# Side-chain swaps in a nanobody against a ribonuclease P protein

The target was the ribonuclease P protein component from Hyphomicrobiales.

Target sequence: MPKIADGLDVMRRRADFVAATRDAVKIGGPLVGLQMRDRSDPAAPPRVGFTVTKRVGGAVERNRMKRRLRVAARLAIAPSARPGCDYVLVARRAVLDAEFARIVRDVGDALRRAHGRADRGPSDRASAAPPPPA

Starting nanobody, numbered sequentially along the chain: QVQLQESGGGLVQAGGSLRLSCAASGTTVSSVNTGWYRQAPGKEREFVATISKKGSTFYADSVKGRFTISRDNAKNTVYLQMNSLKPEDTAVYYCAVGRDSRTRRPYWGQGTQVTVSS

Predicted complex (target, then binder):
Amino acid sequence: MPKIADGLDVMRRRADFVAATRDAVKIGGPLVGLQMRDRSDPAAPPRVGFTVTKRVGGAVERNRMKRRLRVAARLAIAPSARPGCDYVLVARRAVLDAEFARIVRDVGDALRRAHGRADRGPSDRASAAPPPPA
Amino acid sequence: QVQLQESGGGLVQAGGSLRLSCAASGTTVSSVNTGWYRQAPGKEREFVATISKKGSTFYADSVKGRFTISRDNAKNTVYLQMNSLKPEDTAVYYCAVGRDSRTRRPYWGQGTQVTVSS
């Protein structure tokens, strides 16, 4: 199975992408959008997905954008990804030719903002607390 | 009913090793994702490692290269091998299993104390 990094699975199912569109923290950025969905499963590995639509380029261009985003996810998402979370990178056309270091920074910035927003959600203290001992 | 029992904690000097065990009953460890978390006094619970039902592993950046999660399906047990321990690894370690088609919620163990002295 293709992997971005050890333990970081690639999202494949259409239903999971639909859920990330509807039920996620969404962060906009100059090169990429990021959708972060917490599946509330503390033991599940994190997953990453890529959305590169026909609106942003032709087939060759979209393949290049996907390749660049896959490497950027390995560098910027995998080190800080959280269990049970899905991270979808939504490409803007500028990903095609932007300086790669900038793509990595923008992905990292979006991740930090998504995690920050998720951590400030209503009642997040209750959701983050460990269960009482049995 | 699902129960998880952690063991293997204790006091160890920095640089030492411990192996934690999470014995499961009421579920099969090969059918669920299993993870280890830890919580130090006054701090929020922190992710350590997970192993998926398919055997893929994922680690927190702070433990990569030092800790190894593994699974023994015959003993229905998940392990956390902890090497090169540091005082900042001192915490109560909990195992957890995720939901599957038969278990409708995640389950947590009672925890085992790991103390790493200088």

All structures and binding outcomes here came from computational prediction, and none was measured in an experiment.

## Candidate 1

Four swaps were made in the starting nanobody: Gly35 to Asn in CDR1, Ile51 to Phe and Ser52 to Met in CDR2, and Arg99 to Tyr in CDR3. The predicted effect was strongly negative, and the model could not place the binder reliably. Ser52 had rested against target Pro45, Arg99 had hydrogen-bonded to the backbone of target Arg39 and Ser40, and Gly35 had grazed target Ala43. Ile51 had no consistent partner. No single swap could be blamed from this candidate alone.

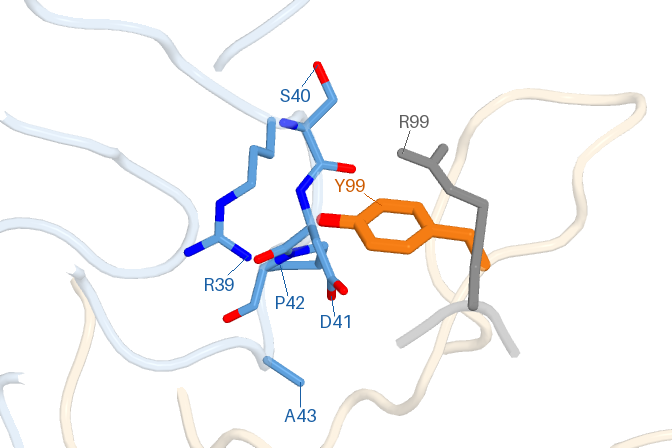
Arg99 to Tyr, overlaid on the earlier pose near target Arg39 to Ala43, with the old side chain gray, the new one orange and target residues blue. Only one of the repeated predictions is pictured each time, with dashes for its possible hydrogen bonds; the text follows the consensus of the predictions, so the two can differ.

## Candidate 2

Gly35 to Asn, made alone, had a strongly negative predicted effect. This one swap was enough to leave no dependable pose. Glycine has no side chain yet already brushed target Ala43, so asparagine probably had too little room.

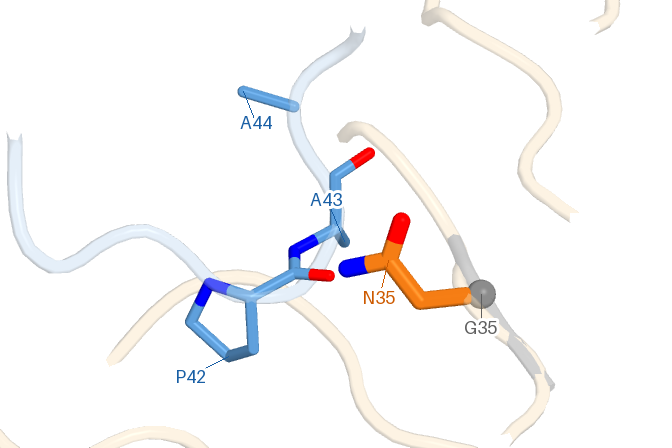
Gly35 to Asn, overlaid on the earlier pose beside target Pro42, Ala43 and Ala44.

## Candidate 3

This candidate combined Lys54 to Ser and Ser56 to Lys in CDR2 with Ser101 to Asp and Pro106 to Asp in CDR3. The predicted effect was neutral, so the starting design remained the incumbent.

Binder positions 54 and 101 made no lasting contact before or after. Lys56 lay against target Asp9, whereas serine had only skimmed target Lys3, and Asp106 kept proline's contact with target Pro42. Binder Asn33 gained a hydrogen bond to target Asp41. These new contacts brought no net benefit.

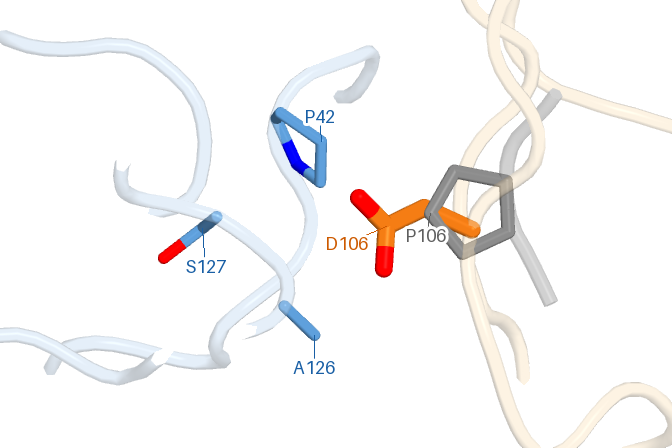
Pro106 to Asp, with target Pro42, Ala126 and Ser127.

## Candidate 4

For Arg105 to Lys in CDR3, the predicted effect was positive, and this candidate became the incumbent. Neither side chain touched the target consistently, so direct contacts did not explain the gain. Elsewhere, binder Arg45 settled against target Ala129, and binder Thr50 traded its hydrogen bond to the backbone of target Ala43 for packing against Ala43 and Pro83. The swap may have acted indirectly, through the shape of CDR3.

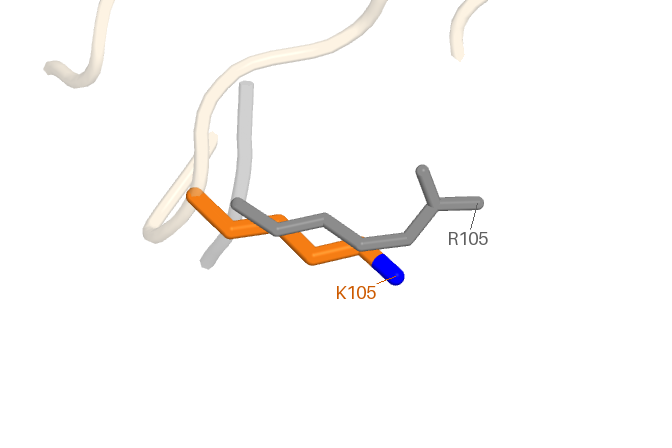
Arg105 to Lys, with no target residue near enough to be drawn.

## Candidate 5

Val32 to Ile in CDR1, Thr50 to Tyr and Phe58 to Leu in CDR2, and Val97 to Ala in CDR3 were made together. Their joint predicted effect was positive, and all four passed into the new incumbent.

Tyr50 kept threonine's partners, target Ala43 and Pro83, and offered them a broad ring, a surface that generally suits alanine and proline. Leu58 retained target Pro46 but gave up phenylalanine's contacts with Gly7 and Ala81. Binder position 32 stayed clear of the target, and position 97 still only grazed target Ala43.

Binder Asn33 gained a hydrogen bond to the backbone of target Ala43 while leaving Ala44, and binder Ala96 met target Pro42. Binder Arg99 lost its bond to the backbone of target Arg39, and binder Lys54 came near the like charge of target Lys3. The credit belonged to the swaps as a set.

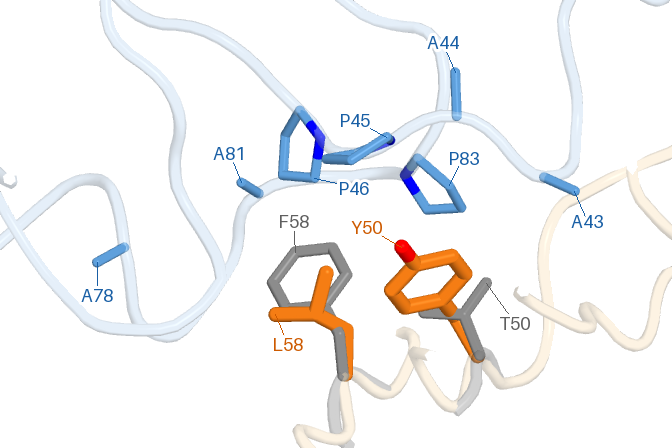
Phe58 to Leu and Thr50 to Tyr, with the old binder overlaid on the new pose near target Ala43, Pro46, Ala81 and Pro83.

## Candidate 6

Reversing one of those swaps, Leu58 to Phe, had a strongly negative predicted effect. The ring reached target Gly7 and Ala81 as well as Pro46, and binder Ser56 met target Asp6, but binder Arg99 stopped packing against target Asp41. Wider contact was therefore no guarantee of a better design. Phenylalanine had been workable alongside binder Thr50, so it may have fitted less well with the bulkier Tyr50.

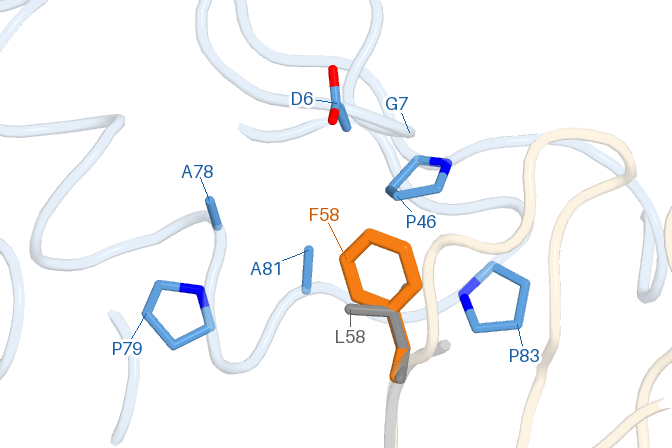
Leu58 to Phe, among target Gly7, Pro46, Ala81 and Pro83.

## Candidate 7

With Tyr50 to Ser, the predicted effect was negative, and the incumbent stayed. Tyrosine had bridged target Ala43 and Pro83, whereas serine hardly reached Ala43, and the pose moved. Binder Asn33 lost its hydrogen bond to the backbone of target Ala43, and binder Ala96 left target Pro42.

New contacts, of binder Asn33, Ser52 and Leu58 with target Ala44, Pro45 and Pro83 respectively, did not compensate. The ring appeared to help hold the binder in register.

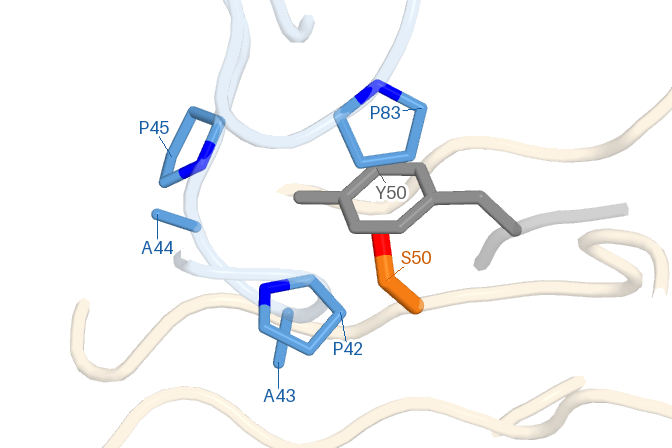
Tyr50 to Ser, near target Pro42, Ala43 and Pro83.

## Candidate 8

Lys54 to Ile, Ser56 to Gly, Leu58 to Gly and Ala97 to Asp together had a strongly negative predicted effect. No credible pose remained. The swaps removed a like charge near target Lys3, but also stripped the side chains that had brushed target Asp6 and Gly7 and packed against Pro46. They put a carboxylate close to the nonpolar target Ala43 as well. Their separate contributions could not be resolved here.

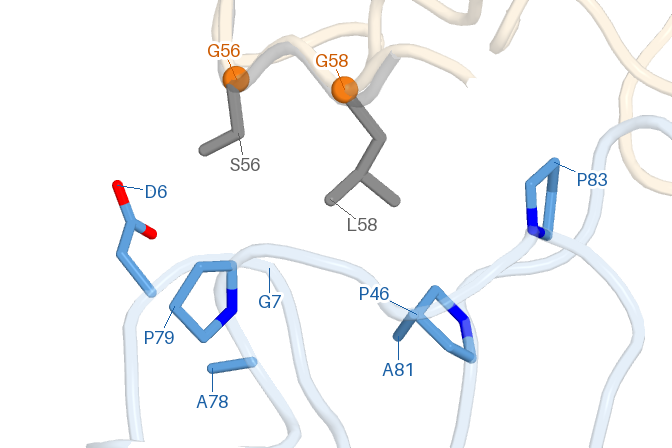
Leu58 to Gly and Ser56 to Gly, overlaid on the earlier pose near target Asp6, Gly7 and Pro46.

## Candidate 9

The predicted effect of Asn33 to Asp in CDR1 was strongly negative, with no reliable placement of the binder. Asparagine had both packed against target Ala43 and hydrogen-bonded to its backbone. Aspartate is nearly the same shape, but it is charged and lacks the amide that can donate a hydrogen bond. This site probably needed a neutral donor.

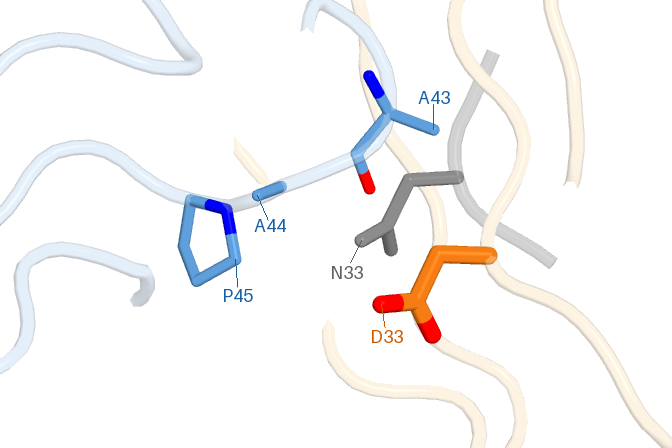
Asn33 to Asp, beside target Ala43, Ala44 and Pro45.

## Candidate 10

Leu58 to Gly, now on its own, produced a strongly negative predicted effect. The model again found no convincing pose, so this swap alone could have accounted for candidate 8. Glycine removed the nonpolar surface that had met target Pro46, and may also have loosened the binder's backbone.

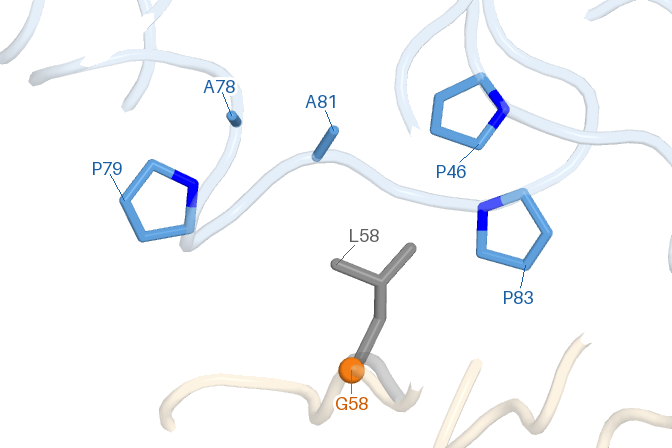
Leu58 to Gly, overlaid on the earlier pose near target Pro46, Ala81 and Pro83.

## Candidate 11

For Leu58 to Met, the predicted effect was strongly negative. Like phenylalanine, methionine extended beyond target Pro46 to Gly7 and Ala81, while binder Ser56 met target Asp6. The added contacts did not explain the loss, but the result suggested that leucine's compact, branched shape mattered along with its hydrophobicity.

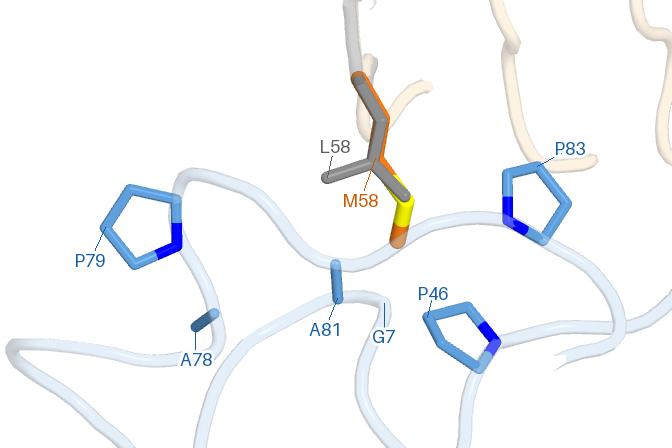
Leu58 to Met, with target Gly7, Pro46, Ala81 and Pro83.

## Candidate 12

Lys54 to Arg had a neutral predicted effect and was not kept. Arginine formed a salt bridge with target Asp6 but, like lysine, stayed near the positive charge of target Lys3. Attraction and repulsion may have offset each other, or the salt bridge may have been too exposed to matter much.

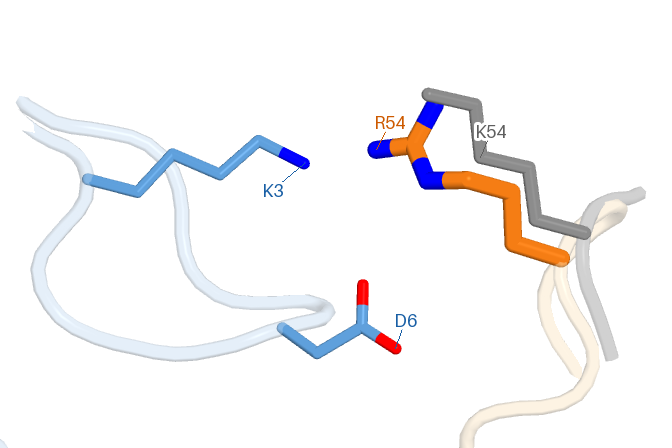
Lys54 to Arg, near target Lys3 and Asp6.

## Candidate 13

Tyr50 to Ile and Lys54 to Arg in CDR2 were joined by Gly98 to Glu and Arg99 to His in CDR3. The predicted effect was strongly negative, and the binder had no trustworthy pose.

Arg54 had been harmless alone, which pointed to the other swaps. Ile50 removed the ring between target Ala43 and Pro83, and Glu98 added bulk and charge where glycine had skimmed Ala43. His99, shorter and mostly uncharged, was unlikely to preserve arginine's salt bridge with target Asp41. Any of these could have contributed.

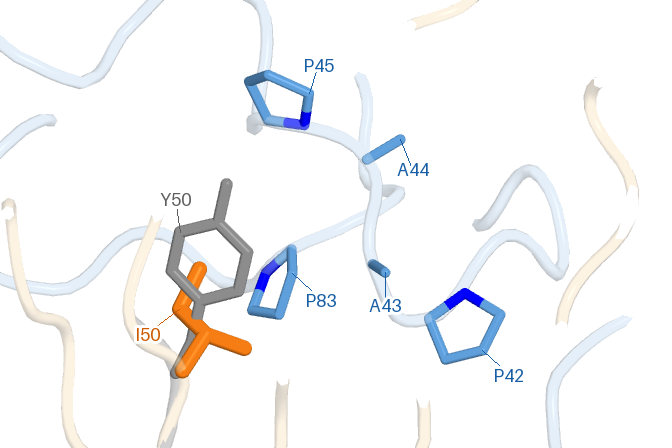
Tyr50 to Ile, overlaid on the earlier pose near target Pro42, Ala43 and Pro83.

## Candidate 14

Ser56 to His in CDR2 gave a positive predicted effect and was carried into a new incumbent. Serine had only brushed target Asp6 and Gly7, whereas histidine packed against both. Its flat, polar ring plausibly suited the exposed backbone of a glycine and the neighboring acidic side chain.

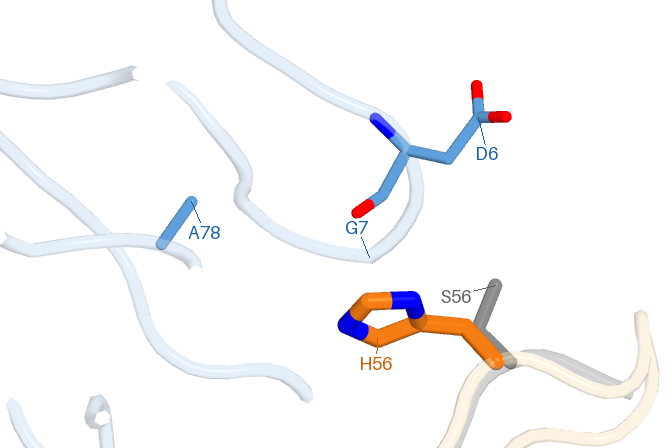
Ser56 to His, with target Asp6, Gly7 and Ala78.

## Candidate 15

Leu58 to Met was made again, this time alongside binder His56, and the predicted effect was negative. In this incumbent, leucine touched target Pro46 and Ala81. Methionine kept Pro46 but exchanged Ala81 for Pro83. Binder Asp61 gained a hydrogen bond to target Ser80 and binder Tyr94 met target Pro133, yet leucine remained preferable in both backgrounds.

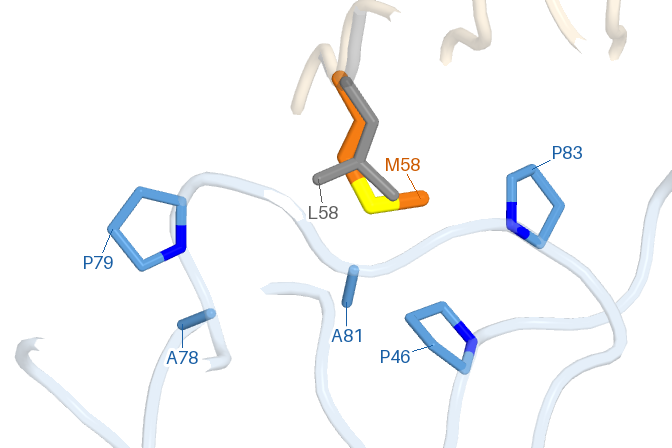
Leu58 to Met, near target Pro46, Ala81 and Pro83.

## Candidate 16

Tyr50 to Asp had a strongly negative predicted effect, leaving the binder without a dependable pose. A short, charged side chain replaced the ring that had lain against target Ala43 and Pro83. Serine and threonine had both allowed a pose here, so placing a charge against these nonpolar residues probably added to the cost of lost packing.

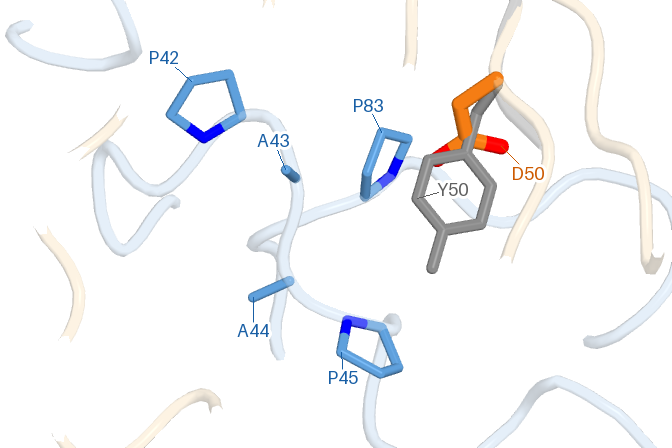
Tyr50 to Asp, overlaid on the earlier pose near target Pro42, Ala43 and Pro83.

## The final design and what the target favored

Candidate 14 was the best overall, with a confidently modelled interface and a strongly positive predicted effect relative to the start. It carried Val32 to Ile, Thr50 to Tyr, Ser56 to His, Phe58 to Leu, Val97 to Ala and Arg105 to Lys.

Final sequence: QVQLQESGGGLVQAGGSLRLSCAASGTTVSSINTGWYRQAPGKEREFVAYISKKGHTLYADSVKGRFTISRDNAKNTVYLQMNSLKPEDTAVYYCAAGRDSRTRKPYWGQGTQVTVSS

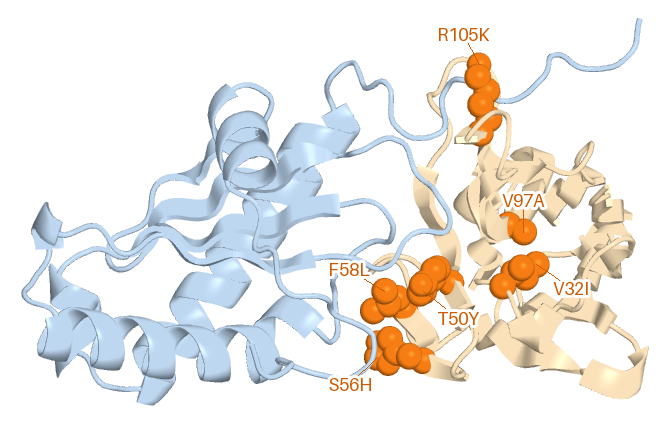
The whole final complex, with the target pale blue, the binder pale orange and the side chains that differ from the start as orange spheres.

The modelled interface centered on the target's proline-rich loop from Asp41 to Pro46. Binder Tyr37, Ala96, Pro106 and Trp108 surrounded target Pro42, with Tyr37 also hydrogen-bonding to its backbone, and binder Arg99 formed a salt bridge with target Asp41. The framework added further contacts: binder Phe47 lay against target Arg82 and Pro83, binder Lys64 hydrogen-bonded to target Ser80, and binder Glu44 paired with target Arg125. Most of these binder positions were never varied alone.

The predictions favored a neutral amide at binder position 33 for the backbone of target Ala43, tyrosine at 50 across target Ala43 and Pro83, and histidine at 56 against target Asp6 and Gly7. At binder position 58 they favored leucine against target Pro46 and Ala81 over phenylalanine, methionine or glycine. Lysine was preferred to arginine at binder position 105, for no evident contact reason. The predictions weighed against added bulk at binder Gly35, negative charge at binder positions 33 and 50, and shrinking the side chains at 50 and 58 to serine and glycine respectively.